Interviewer: One phenylalanine, in the target's Leu-Ser-Phe-Gln stretch, gives this site its character: an aromatic ring on a helix, with greasy and polar neighbors. The target is ClpA, the ATP-binding subunit of the ATP-dependent Clp protease, from Gammaproteobacteria. The binder is a 74-residue minibinder. What meets that ring?
Target sequence: MLNKELESSLNNAFAQARDKRHEFMTVEHLLLALLDNQSAQDALKACGANLDVIRQELDVFIEQTTPLIAVDDTTRETQPTLSFQRVLQRAVFHVQSSGRNEVSGANVLVAIFSEQESHAAYLLKKNDVSRLDIVNYISHGITKTPKDEPSELFGNTETAEEVSQEDKLENFAN
Starting binder: MASPEIREELREMKEELEELIREIEESGSPEEIEELRKLKRRVDRFFENYGNNFEVFMLMLEIMFFLFIIARRQ

Here is the predicted structure of the unmutated complex.
Amino acid sequence: MLNKELESSLNNAFAQARDKRHEFMTVEHLLLALLDNQSAQDALKACGANLDVIRQELDVFIEQTTPLIAVDDTTRETQPTLSFQRVLQRAVFHVQSSGRNEVSGANVLVAIFSEQESHAAYLLKKNDVSRLDIVNYISHGITKTPKDEPSELFGNTETAEEVSQEDKLENFAN
Amino acid sequence: MASPEIREELREMKEELEELIREIEESGSPEEIEELRKLKRRVDRFFENYGNNFEVFMLMLEIMFFLFIIARRQ
């Protein structure tokens, strides 16, 4: 099931999109909401992401691309896109397949990367955040080191390598 | 307000949820049964309150989670 923090983040994001009369709630709205979700925020910070930069870029993209419901239209309401729905369904499936009982904001963050053509996935990658970085944080609490590149050829730093390898056990599911 | 097609889809999933509750009444944990009943009450309130498409999606997502758990136990 969705944990209470994630459920609250999603409900608040929907209310904000509705108040702005956005016709759609998109994967970009989802990532914007996750910047204020503690679980996802902690994961992004651990990966060295600049949350202010990502937020600013998301705000601009959403403003420029999201159609508005006419002010006198009482028949339409904000609705999630198929891409938004796929991300949440994927997060639920992956958590459930791993035998875990709760879906967190960090789990949803991982699922965003499967929407490879989304602007949300692009912004994460542009800010040097990979799916693997988030998964390593979730599984082991690993903070991304600034001088290391994600490469199997990096074997010179025994302390950093030892921590990373120990935390990357076969129990990784997301 | 949710469209008639989406409301009907949720109604069908509600029936599956009710069957699930009956299936686990003897063998399920008290916590699991209470969470499913709480979810059913949320679905009932949706129909009473003319809920929207986002609410339907959230409810269907929660129902899907529990249906998947029980299918794996069999």
């Amino acid at each position: 099931m969705l944990n209470k923090e994630l459920e609250s983040s999603l409900n608040n994001a929907f209310a904000q999109a509705r108040d702005k009369r956005h016709e759609f709630m998109t994967v970009e709205h989802l990532l914007l909401a996750l910047l204020d979700n503690q679980s996802a925020q902690d994961a992004l910070k651990a990966c060295g992401a600049n949350l202010d930069v990502i937020r600013q870029e998301l705000d601009v993209f959403i403003e420029q691309t999201t159609p508005l419901i006419a002010v006198d239209d009482t028949t339409r309401e904000t609705q999630p896109t198929l891409s938004f729905q796929r991300v949440l369904q994927r997060a639920v499936f992956h958590v459930q397949s791993s035998g875990r009982n709760e879906v967190s904001g960090a789990n949803v963050l991982v699922a965003i990367f499967s929407e490879q053509e989304s602007h949300a996935a692009y912004l994460l990658k542009k800010n040097d955040v990979s799916r693997l970085d988030i998964v390593n944080y979730i599984s082991h609490g690993i903070t991304k080191t600034p001088k290391d590149e994600p490469s199997e050829l990096f074997g010179n730093t025994e302390t950093a390598e030892e921590v990373s390898q120990e935390d990357k056990l076969e129990n990784f599911a997301n | 307000m949710a469209s008639p097609e989406i409301r009907e889809e949720l109604r069908e999933m509600k029936e599956e949820l009710e069957e699930l509750i009956r299936e686990i009444e003897e063998s399920g944990s008290p916590e699991e049964i209470e969470e499913l009943r709480k979810l059913k009450r949320r679905v009932d309130r949706f129909f009473e309150n003319y809920g929207n498409n986002f609410e339907v999606f959230m409810l269907m997502l929660e129902i899907m989670f529990f249906l998947f758990i029980i299918a794996r136990r069999q």

Designer: The ring is the target's Phe84, and the binder's third helix covers it. Binder Phe54 rests against target Leu10, Phe14, Met25 and Phe84, while binder Phe57 covers Phe84, Gln85, Leu88 and Gln89. Farther along, Leu61, Met64, Phe65 and Phe68 follow the target helix toward Gln96. All of this is computed: the structures are models, and the effects on binding are estimates that no experiment has tested.

Interviewer: Take the first variant: Phe54 to Asn, Met64 to His and Phe65 to Asn. Phe54 sits by Phe84, Met64 touches the target's Gln89 and Val92, and Phe65 reaches Met1, Val92, Gln96, Asn101 and Val103. What happens?

Designer: Predicted binding is reduced. Asn54 gains a hydrogen bond to target Asn11 but keeps only Phe14 from the old greasy contacts. His64 loses its contacts, and Asn65 holds Met1, Val92 and Gln96, with a hydrogen bond to Gln96. Smaller, polar side chains probably cover this greasy surface less well, though the three edits can't be separated. The parent stays.

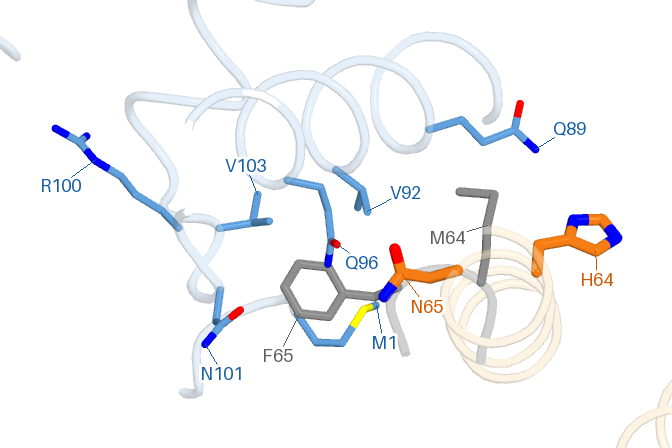
Binder edits Phe65 to Asn and Met64 to His, old side chains gray and new ones orange, near the target's Met1, Gln89, Val92 and Gln96 in blue. Throughout, dashed lines are the polar contacts of just the one model drawn; only those that persist from model to model count as bonds in the text.

Interviewer: Next, Phe54 to Val with Phe68 to Trp. Phe68 lies against the target's Phe93 and Gln96. Does one smaller and one larger side chain work?

Designer: This variant scores far below the parent, which is kept. The model finds no binding pose it can trust, so there are no new contacts to read. Valine lacks the ring and bulk of Phe54, a plausible cause, but the tryptophan may share the blame.

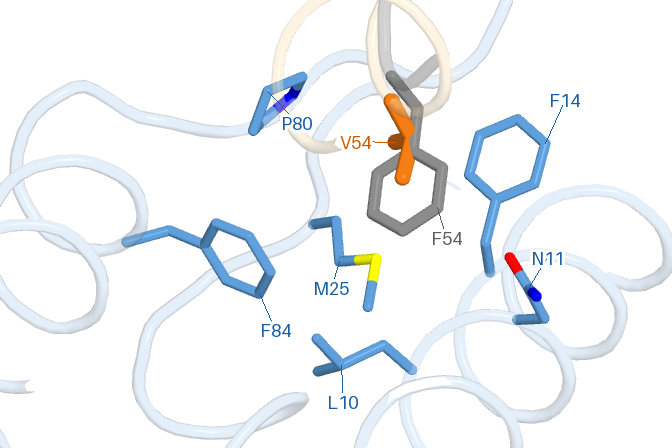
Binder edit Phe54 to Val, near the target's Leu10, Phe14, Met25 and Phe84.

Interviewer: Now Phe57 to Leu and Phe65 to Ala, at two positions where the parent has broad aromatic contacts.

Designer: The pair is predicted to stabilize the complex, and becomes the parent. Leu57 touches Pro80, Phe84 and Gln85 but gives up Leu88 and Gln89. Ala65 only brushes Met1, Val92 and Gln96. Elsewhere, binder Phe54 adds Asn11, Met58 adds Glu7 and Ile69 adds Asn101. Both edited positions touch less than before, so the contacts don't clearly explain the gain.

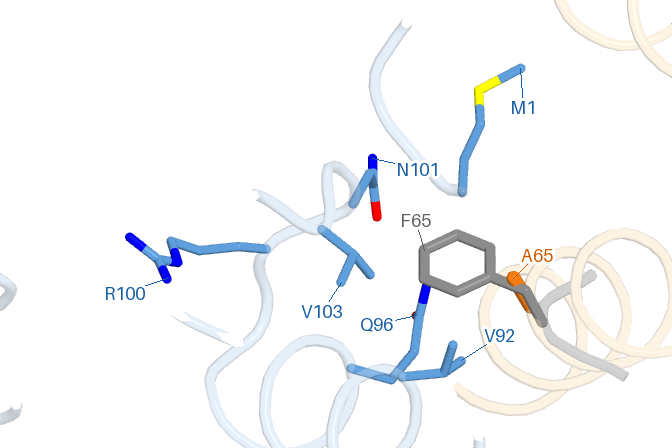
Binder edit Phe65 to Ala, near the target's Met1, Val92, Gln96 and Asn101.

Interviewer: On that parent, Asn53 to His and Phe54 to Val. Asn53 opens the third helix and hydrogen-bonds to the target's Gln79. Phe54 still sits among Leu10, Asn11, Phe14, Met25 and Phe84.

Designer: Predicted affinity decreases sharply, and the parent stands. Again no reliable pose emerges. Losing the ring at 54 could be the cause, but the histidine arrives with it, so neither can be singled out.

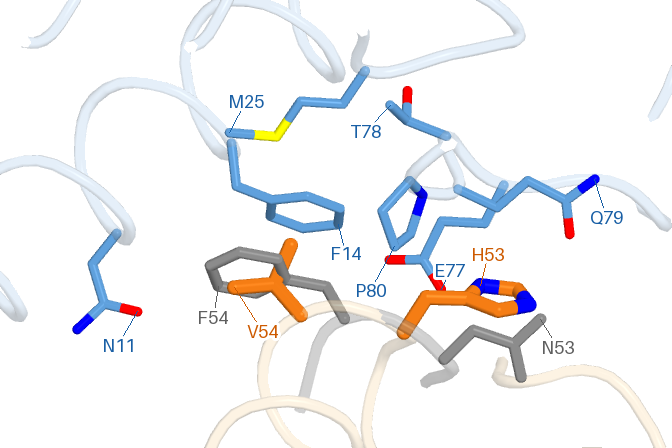
Binder edits Phe54 to Val and Asn53 to His, near the target's Phe14, Met25, Glu77 and Gln79.

Interviewer: Then Asn53 to Asp, Ala65 to Lys and Ile69 to Val. Ile69 touches the target's Gln96 and Asn101, and Ala65 makes only light contact.

Designer: It is predicted to destabilize the complex strongly, so the parent is unchanged. Asp53 trades the Gln79 hydrogen bond for contact with Pro80. Lys65 lies against Met1 and Gln96, and its backbone hydrogen-bonds to Gln96. Val69 loses its contacts, perhaps because it is shorter, and binder Arg72 lets go of Gln96 and Gly99. Which edit costs most is unclear.

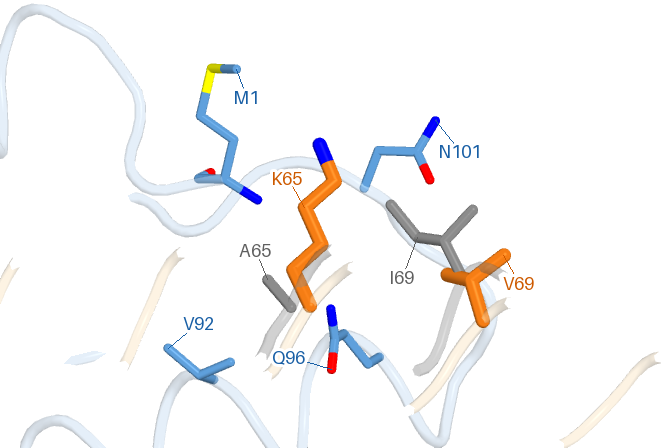
Binder edits Ala65 to Lys and Ile69 to Val, near the target's Met1, Val92, Gln96 and Asn101.

Interviewer: Consider Glu35 to Asp, Leu57 to Tyr and Leu61 to Met. Glu35 grazes the target's Met1, Leu57 touches Pro80, Phe84 and Gln85, and Leu61 lies on Leu88 and Gln89.

Designer: This one scores far below the parent, which remains. With no dependable pose, the contacts can't say which of the three edits matters.

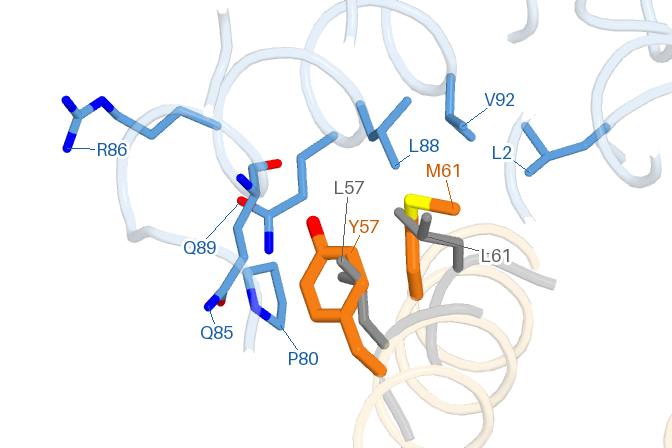
Binder edits Leu57 to Tyr and Leu61 to Met, near the target's Pro80, Gln85, Leu88 and Gln89.

Interviewer: What about Leu57 to Phe, restoring the starting residue, with Ile69 to Glu? Ile69 touches the target's Gln96 and Asn101.

Designer: Predicted binding is improved, and this is the new parent. Phe57 again spans Phe84, Gln85, Leu88 and Gln89, and the Glu69 side chain hydrogen-bonds to the backbone of target Met1 while keeping Asn101. The pose shifts, and binder Arg42 loses its salt bridge with Glu7. The larger ring's wider reach may help, but Glu69 could contribute just as much.

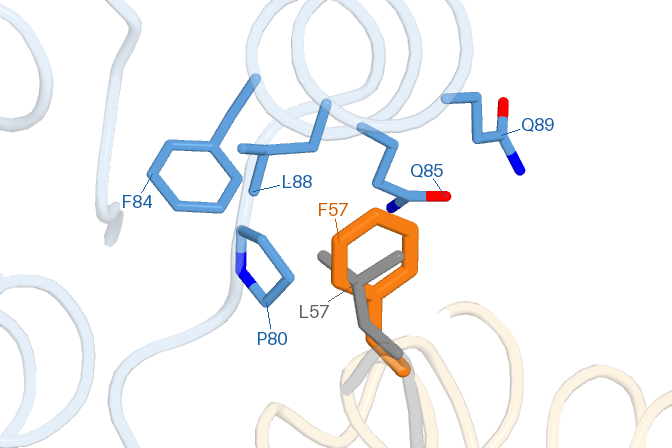
Binder edit Leu57 to Phe, near the target's Phe84, Gln85, Leu88 and Gln89.

Interviewer: Now Asn53 to Pro and Glu62 to Lys. In this pose Asn53 only grazes the target's Glu77, while Glu62 touches Met1 and sits near Glu7, a like charge.

Designer: Predicted affinity drops steeply; the parent holds. Lys62 does form a salt bridge with Glu7, and Pro53 touches Glu77 and Gln79. But the pose moves, and hydrogen bonds from binder Asn52 to Gln79 and from Glu69 to the Met1 backbone are lost. Proline's rigidity may be the cost; the new salt bridge doesn't make up for it.

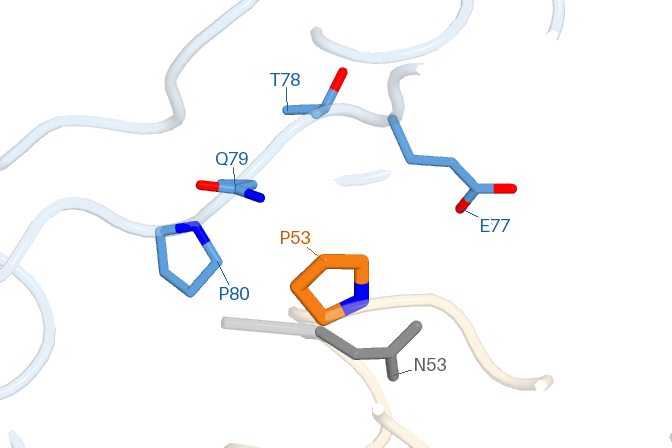
Binder edit Asn53 to Pro, near the target's Glu77, Thr78, Gln79 and Pro80.

Interviewer: Ile21 to Ala, Phe54 to His and Leu67 to Val? Ile21 grazes the target's Met1, Leu67 touches nothing on the target, and Phe54 sits among Leu10, Phe14, Met25 and Phe84.

Designer: The trio is predicted to destabilize the complex by a wide margin, and the parent is retained. His54 keeps Leu10 and Phe14 and hydrogen-bonds to Asn11, but loses Met25 and Phe84. A smaller, more polar ring probably suits the greasy pocket less, though the other edits came along too.

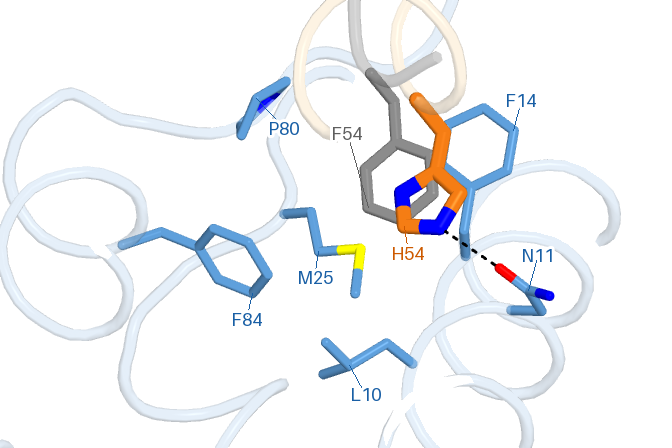
Binder edit Phe54 to His, near the target's Leu10, Asn11, Phe14 and Phe84.

Interviewer: Met1 to Ser with Asn53 to Pro. The binder's Met1 makes a backbone hydrogen bond to the target's Glu77.

Designer: Predicted binding is greatly reduced, leaving the parent in place. Ser1 touches nothing, Pro53 again meets Glu77 and Gln79, and binder Asn52 again loses Gln79. Proline's rigidity is a possible reason, but this variant alone can't clear the serine.

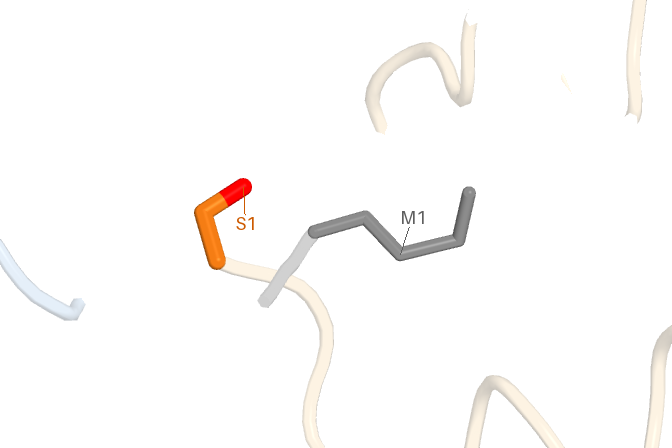
Binder edit Met1 to Ser, with the old binder laid onto the new pose; no target residue is close enough to be drawn.

Interviewer: Phe46 to Asp, Phe68 to Leu and Ala71 to Ile. Only Phe68 touches the target, at Val92, Phe93 and Gln96.

Designer: The variant scores above the parent and replaces it. Leu68 keeps Phe93 and Gln96, while Asp46 and Ile71 still make no steady contact. The pose shifts so that binder Ile6 meets Phe24 and Gln79, and Glu9 meets Leu82. Those first-helix contacts may help, but nothing shows which edit brings them.

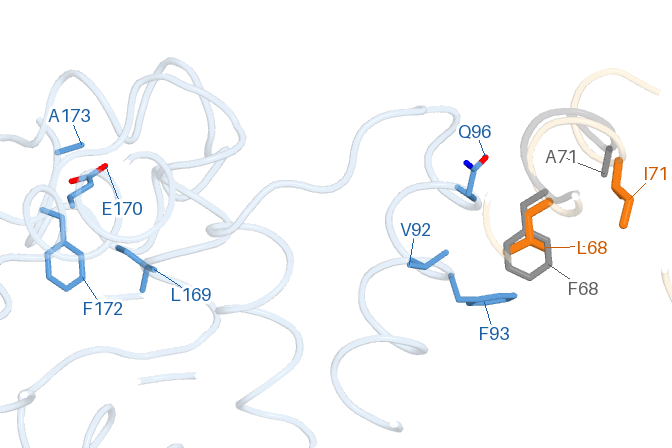
Binder edits Phe68 to Leu and Ala71 to Ile, near the target's Val92, Phe93, Gln96 and Phe172.

Interviewer: On the new parent, Met1 to Ser and Glu62 to Lys. Met1 now grazes the target's Thr75, Arg76 and Gln79, and Glu62 touches Met1.

Designer: Predicted binding is essentially unchanged, so the parent stays. Ser1 grazes Thr75 and Lys62 grazes Met1. Both positions touch the target lightly, so there is probably little to lose.

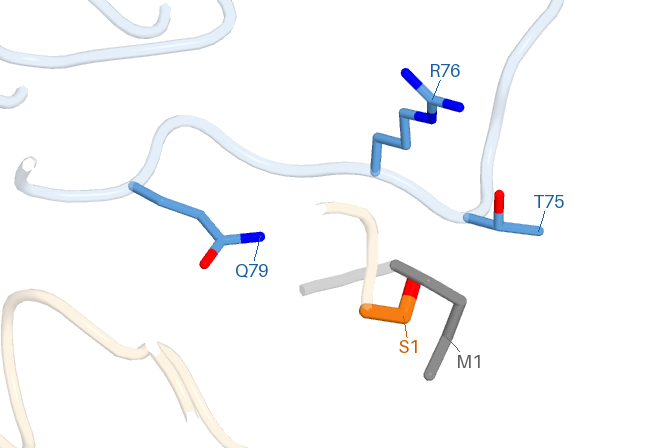
Binder edit Met1 to Ser, near the target's Thr75, Arg76 and Gln79.

Interviewer: Met1 to Lys, Ile6 to Leu and Ala65 to Leu. Ile6 lies on the target's Phe24 and Gln79, and the backbone of Ala65 hydrogen-bonds to Gln96.

Designer: Predicted affinity decreases markedly, and the parent is kept. Leu65 actually gains contact with Met1, Leu2, Val92 and Val103. Meanwhile Leu6 loses Phe24 and Gln79, Glu9 loses Leu82, and Met13 loses Gln89. The weakened first-helix contacts may outweigh the added bulk at 65.

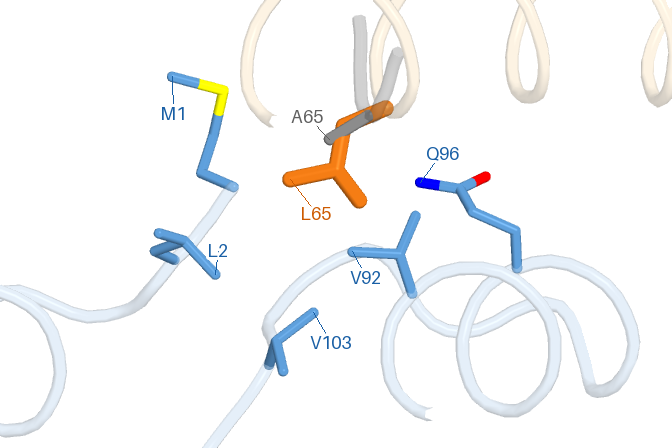
Binder edit Ala65 to Leu, near the target's Met1, Leu2, Val92 and Val103.

Interviewer: Leu10 to Thr, Phe54 to Leu and Arg72 to Asn. The binder's Leu10 grazes the target's Gln85, Arg72 touches Gly99, and Phe54 sits in its usual pocket.

Designer: It falls far below the parent, which stands. No pose is trustworthy. Leucine is greasy but has no ring, so the pocket may need the aromatic; the other two edits leave that open.

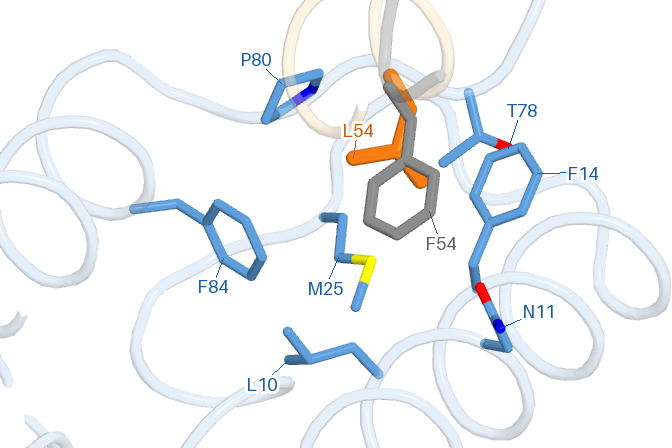
Binder edit Phe54 to Leu, near the target's Leu10, Phe14, Met25 and Phe84.

Interviewer: And Ala2 to Ile with Met64 to Leu? Ala2 grazes the target's Gln79, and Met64 touches Gln89 and Val92.

Designer: There is no real change in predicted binding, and the parent stays. Ile2 meets Arg76, and Leu64 keeps Val92 but drops Gln89. Binder Leu61 loses Leu2 and Val92. Leucine and methionine are both greasy and similar in size, which fits the even result.

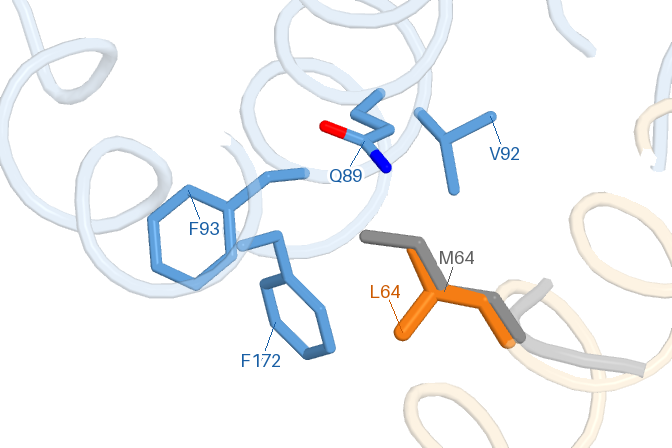
Binder edit Met64 to Leu, near the target's Gln89, Val92, Phe93 and Phe172.

Interviewer: Which design is the overall best?

Designer: The parent carrying Ala65, Glu69, Asp46, Leu68 and Ile71, with Phe57 as it was at the start. It is predicted to bind far better than the starting design.
Best design: MASPEIREELREMKEELEELIREIEESGSPEEIEELRKLKRRVDRDFENYGNNFEVFMLMLEIMAFLLEIIRRQ

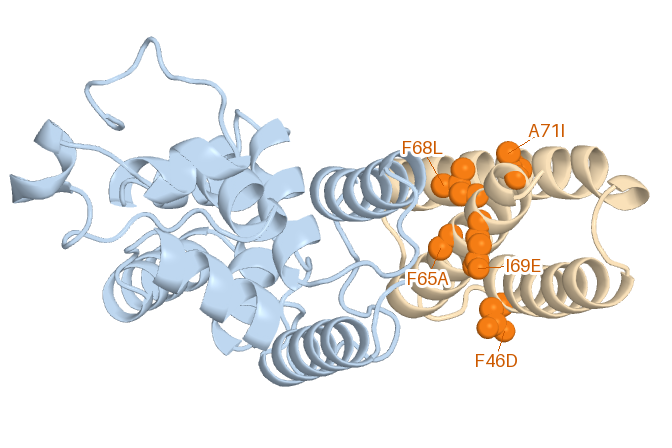
The whole modeled complex, target pale blue and binder pale orange, with side chains that differ from the start as orange spheres.

Interviewer: What does this target want from a binder?

Designer: The predictions favor a greasy third helix with phenylalanine at 54, in the pocket of Leu10, Phe14, Met25 and Phe84. Asn, Val, His and Leu there all come with losses, though always beside other edits. Phe57 suits the Phe84 to Gln89 stretch; Leu57 also appears in an improved variant, while Tyr57 appears only in a poor one. Position 64 accepts Met or Leu, and Leu68 serves well beside Phe93.

At 65, small Ala is favored; Lys and Leu each appear in much weaker variants. Asn53 is best left alone, since His, Asp and Pro all accompany large losses. Glu69 belongs to the best design, but its own share is unproven. Positions 1 and 62 look tolerant: Ser1 and Lys62 together change little. What to avoid, then, is losing the ring at 54, putting proline at 53, or counting on extra contacts or one new salt bridge to offset losses elsewhere.